Engineer: What surface does the binder cover on this Brevibacillus (2Fe-2S)-binding protein? The binder is a nanobody, and both chains are numbered sequentially, without an antibody scheme.

Target: MGAEQIPVKVKHAGTTEEILVRRGENLLMAMVDAGLPVAYHCTTGKCTTCRLRMEIPAGSAALPCDTERYRLGEQAIAQGIRLACRVFVEGPMQVDLELSY

Starting binder: QVQLQESGGGLVQPGGSLRLSCAASGRSISGISMSWFRQAPGKEREFVAVAFSSGDSAFYADSVQGRFTVSRDDAKNTVYLQMNSLKPEDTAVYYCAISIPSTTGAAANYWGQGTQVTVSA

Analyst: It covers the target's P57 and A58 loop, neighbouring strand residues including E55 and Q94, and P92, and reaches helix residue A78. The structures and binding effects here are all computed, and none is measured.

Engineer: Would S99L, in CDR3, disrupt predicted binding?

Analyst: Yes, it is predicted to weaken. Serine rests against the target's A58, while leucine gives that up for L63. The larger side chain may not fit beside the loop.

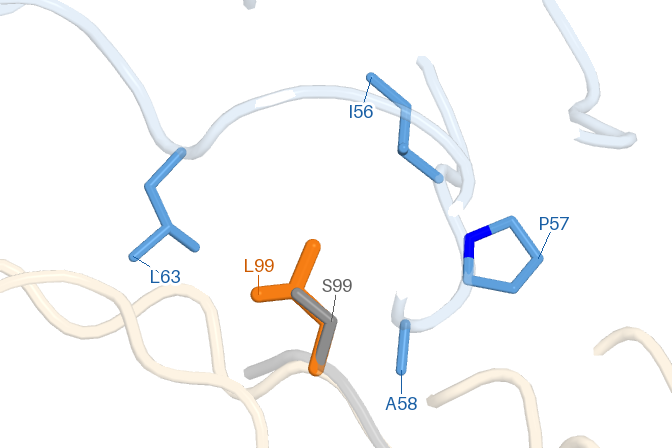
S99L near target I56, P57, A58 and L63, with the old side chain gray, the new one orange and target residues blue. The close-ups each come from a single predicted structure, whose polar contacts are dashed; the text goes by what most predictions agree on, which may be fewer bonds.

Engineer: Does I32V, in CDR1, help or hurt?

Analyst: Neither, by prediction. Both side chains only graze the target's E55. Binder S33 loses its backbone hydrogen bond to E55, while S99 gains contact with target P57.

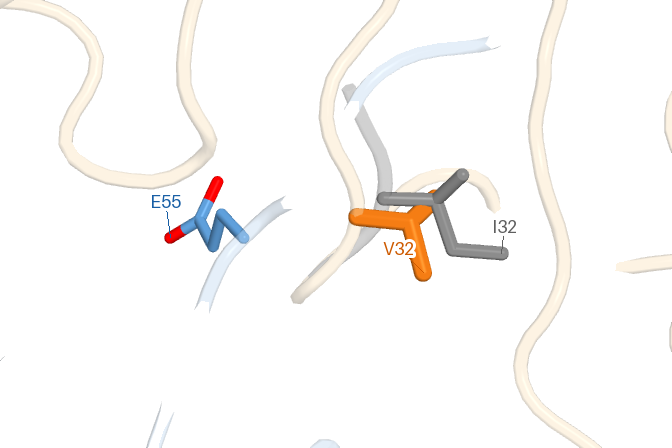
I32V beside target E55.

Engineer: Does I32Y make the binder stick better?

Analyst: Yes, predicted binding improves, and this candidate becomes the parent. Tyrosine also just brushes target E55, but binder F37 now meets target A58, and S99 meets P57. The ring may act indirectly, adjusting how the binder sits.

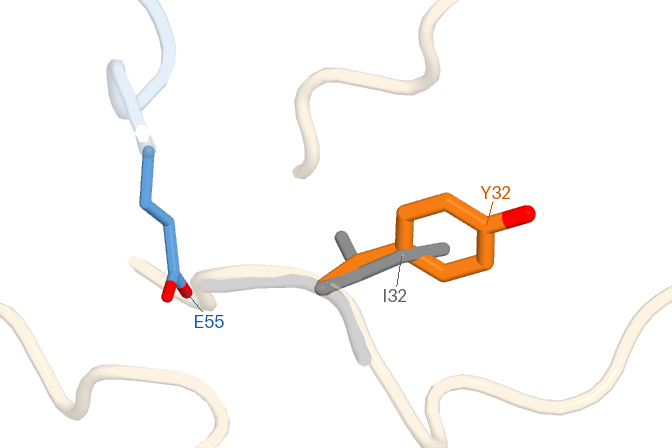
I32Y beside target E55.

Engineer: Is T104D, in CDR3, predicted to improve on the parent?

Analyst: No, they are roughly equal. Threonine skims the target's E74, whereas aspartate, sharing its charge, has no stable contact. Binder S102 gains a hydrogen bond to E74 and contact with A78, and A107 reaches target L63, but F37 leaves A58.

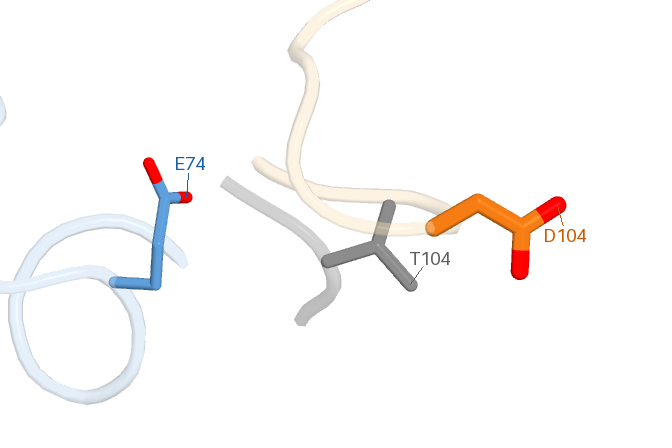
T104D near target E74.

Engineer: Would A107L/A108K, also in CDR3, disrupt binding?

Analyst: No, predicted binding strengthens, and both mutations join the parent. Each alanine hardly reaches the target's L63. Leucine lies against L63, P64 and I77, while lysine stays peripheral. Binder N109 also gains L63, and S99 loses target P57. Covering that hydrophobic patch is a plausible cause, though neither mutation appears alone.

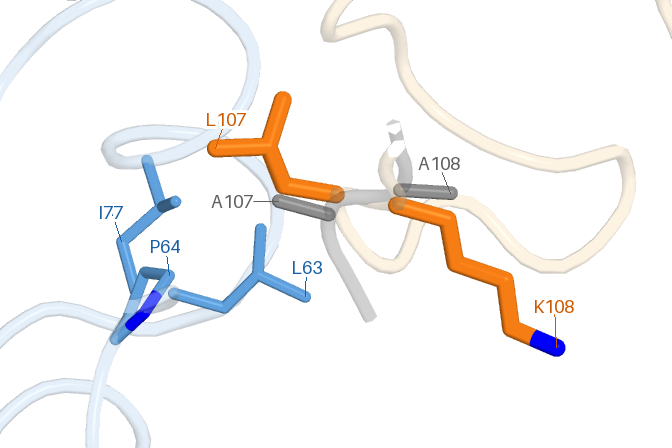
A107L/A108K with target L63, P64 and I77.

Engineer: Does S99N help or hurt?

Analyst: Neither, in the prediction, so serine stays. Asparagine keeps the contact with target A58, although binder L107 and N109 both lose L63. A modest polar side chain seems tolerable here.

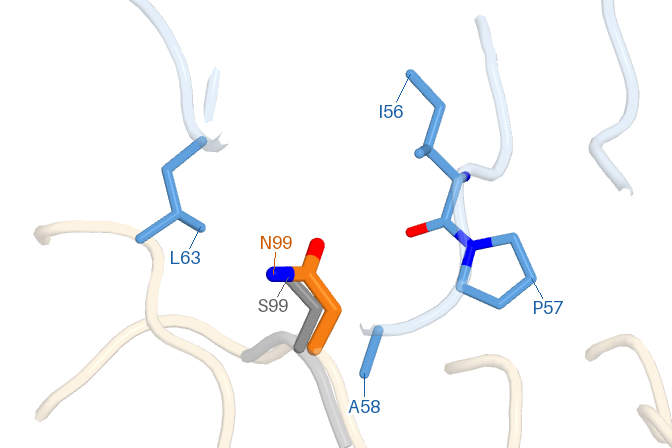
S99N near target I56, P57, A58 and L63.

Engineer: Does S33T, in CDR1, tighten binding?

Analyst: No, predicted binding is far worse. Serine hydrogen-bonds to target E55 through backbone and side chain, and nestles against E55 and P57. Threonine keeps the side-chain bond and P57, but loses the backbone bond and the packing on E55, while binder F59 picks up target V8. I32V sheds that backbone bond harmlessly, so crowding by the added methyl seems likelier.

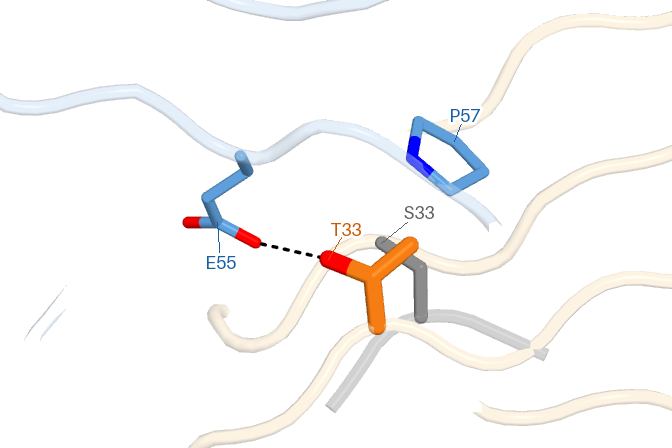
S33T with target E55 and P57.

Engineer: Is F52Q/I98W, in CDR2 and CDR3, an improvement on the parent?

Analyst: No, it is a large predicted step backward, with no reliable placement on the target. F52 spreads across target E55, P57, P92, M93 and Q94, while I98 only grazes A58. Losing a hydrophobic cover or adding tryptophan's bulk could each be responsible.

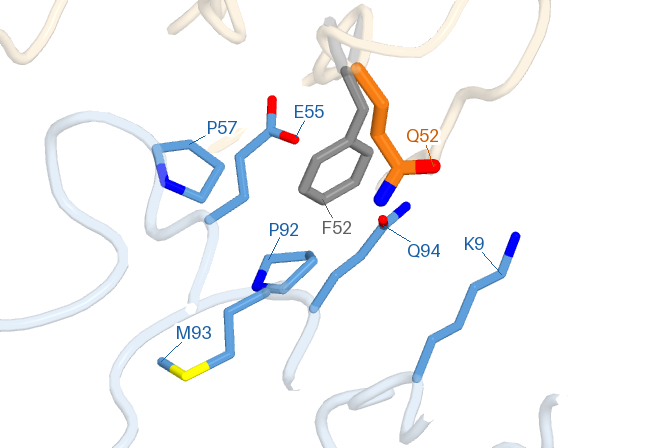
F52Q laid onto the parent's pose, with target K9, E55, P57, P92, M93 and Q94.

Engineer: Would S35W/N109Y, in CDR1 and CDR3, disrupt binding?

Analyst: Yes, severely: the prediction finds no convincing complex. In the parent, S35 lightly touches target P57 and A58, and N109 rests on A58 and L63. Two big rings may crowd that loop, but their effects cannot be separated here.

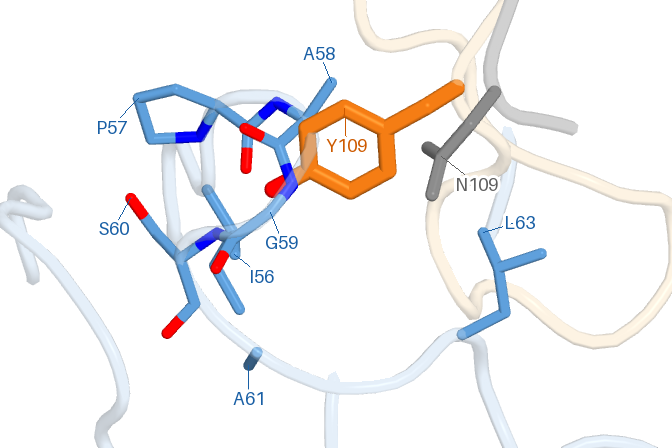
N109Y laid onto the parent's pose, with target I56 through A61 and L63.

Engineer: Does Y32F/S57M help or hurt?

Analyst: Neither, as modelled, so the parent stands. Phenylalanine brushes target E55 as tyrosine does. In CDR2, methionine trades serine's hydrogen bonds to target K9 and Q94 for packing against Q94. Those bonds and the tyrosine hydroxyl look dispensable, unless the changes offset each other.

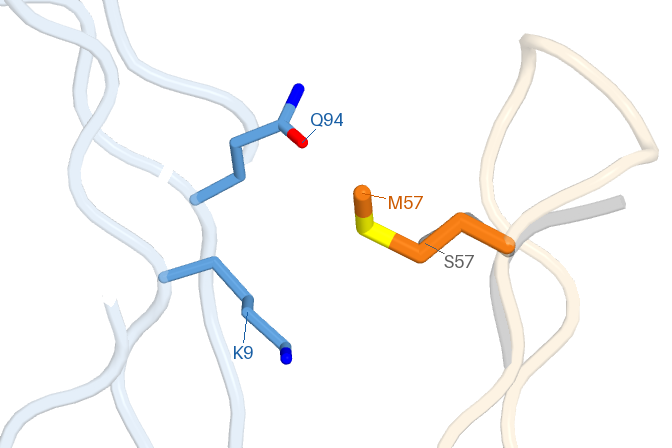
S57M with target K9 and Q94.

Engineer: Does S35D/F52H make the binder stick better?

Analyst: No, predicted binding is much worse, and the binding geometry becomes uncertain. Aspartate would put a charge beside the target's nonpolar P57 and A58, and histidine would make the cover over P57 more polar. Either could be costly.

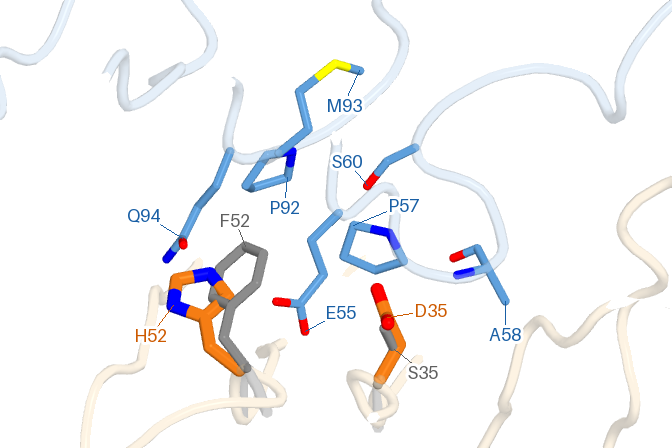
S35D/F52H laid onto the parent's pose, with target E55, P57, A58, S60, P92, M93 and Q94.

Engineer: Is S35L alone predicted to improve on the parent?

Analyst: No, it falls far behind, again without a dependable fit. Serine's contact with target P57 and A58 is faint, yet every candidate replacing it fares badly. Tryptophan, aspartate and leucine are all larger, which suggests little spare room.

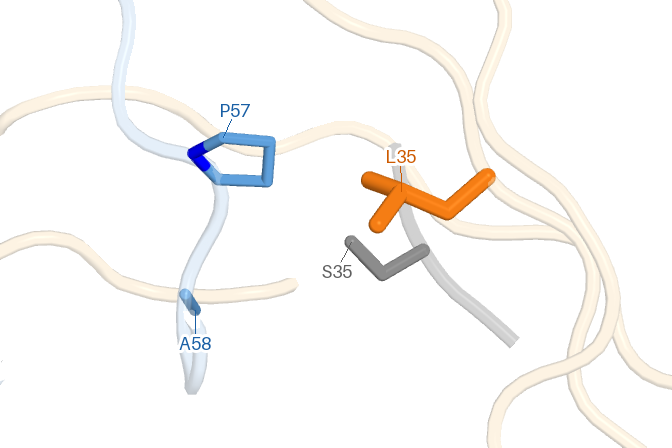
S35L beside target P57 and A58.

Engineer: Would S99F disrupt binding?

Analyst: Yes, the predicted loss is large. Phenylalanine keeps target A58 and adds L63, but binder N109 loses L63. Since asparagine loses that contact too at little cost, hydrophobic bulk is the better suspect, consistent with S99L.

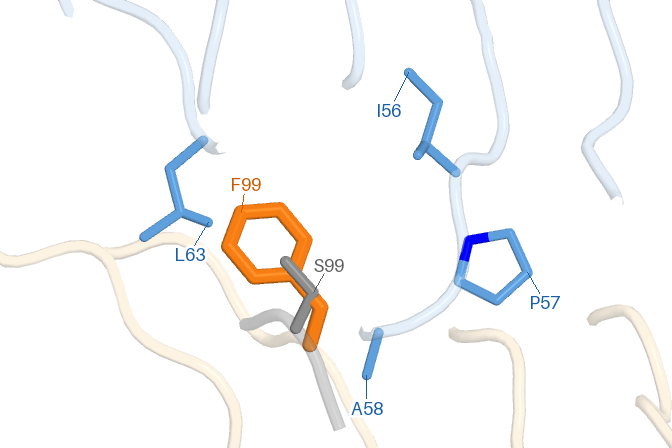
S99F near target I56, P57, A58 and L63.

Engineer: Does F52M help or hurt?

Analyst: It helps predicted binding and is carried forward. Methionine keeps target E55, P57 and Q94 but releases P92 and M93, and binder S33 loses a hydrogen bond to E55. These losses do not explain the gain. Perhaps a flexible nonpolar chain fits better than a rigid ring.

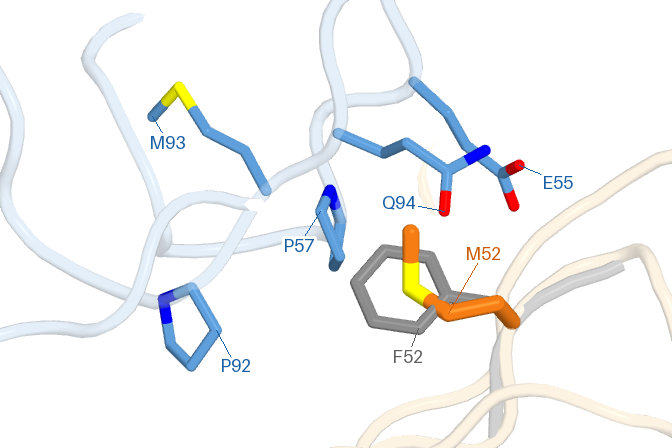
F52M with target E55, P57, P92, M93 and Q94.

Engineer: Does L107D/N109Y tighten binding?

Analyst: No, predicted binding weakens. Aspartate keeps target L63 and P64 and forms a salt bridge with R69, but loses I77. Tyrosine keeps A58 and L63, adds G59, and hydrogen-bonds to the target backbone at G59 and A61. Binder S33 regains its backbone bond to E55, and S99 regains P57. Burying a charge on the hydrophobic patch may outweigh all that, though tyrosine could also be at fault.

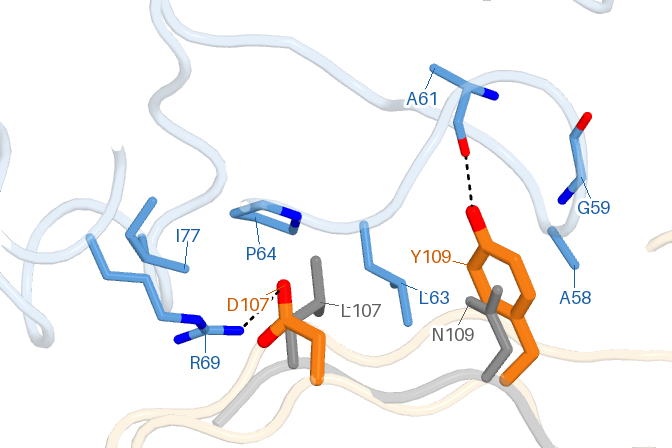
L107D/N109Y with target A58, G59, A61, L63, P64, R69 and I77.

Engineer: Is N109R an improvement on the parent?

Analyst: No, it is predicted to be far worse, with no trustworthy position on the target. Asparagine fits against target A58 and L63, where a long, charged arginine may be hard to accommodate.

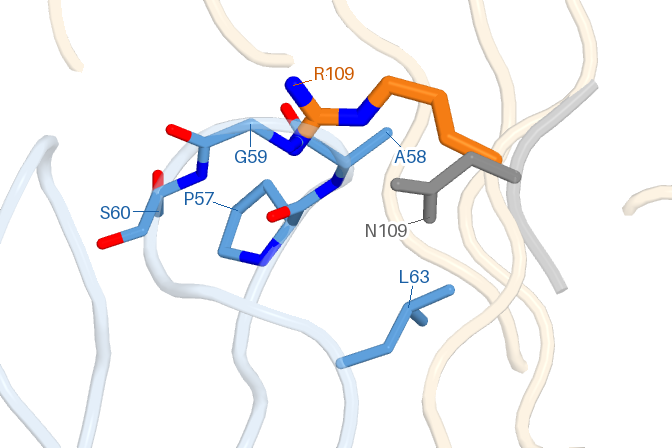
N109R laid onto the parent's pose, with target P57, A58, G59, S60 and L63.

Engineer: Which design is best overall?

Analyst: The one carrying I32Y/F52M/A107L/A108K. Its predicted binding is far better than the starting binder's, and its modelled interface is confident.

Final binder: QVQLQESGGGLVQPGGSLRLSCAASGRSISGYSMSWFRQAPGKEREFVAVAMSSGDSAFYADSVQGRFTVSRDDAKNTVYLQMNSLKPEDTAVYYCAISIPSTTGALKNYWGQGTQVTVSA

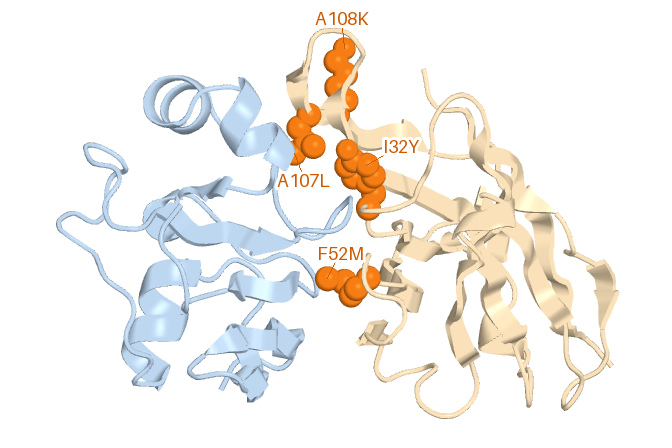
The final complex, with the target pale blue, the binder pale orange and side chains that differ from the start as orange spheres.

Engineer: What does this target want from a binder?

Analyst: The predictions favor a close fit around its P57 and A58 loop, supplied by binder S33, F37, V50, M52, S99 and N109. Binder S53 hydrogen-bonds to target E55, F47 and F59 cover P92, F59 also meets P7 and K9, and P101 rests on A78. None of those four is varied, so their preferences remain open.

On the binder, the predictions favor serine at 33 and 35, a small polar residue at 99, asparagine at 109, an aromatic at 32 and flexible, nonpolar methionine at 52. They also favor leucine at 107, introduced with K108, over the target's L63, P64 and I77. They disfavor enlarging 33 or 35, hydrophobic bulk at 99 and arginine at 109. Polar residues at 52 and aspartate at 107 look unpromising too, although they appear only in paired mutations. Extra contacts and hydrogen bonds do not by themselves bring better predicted binding.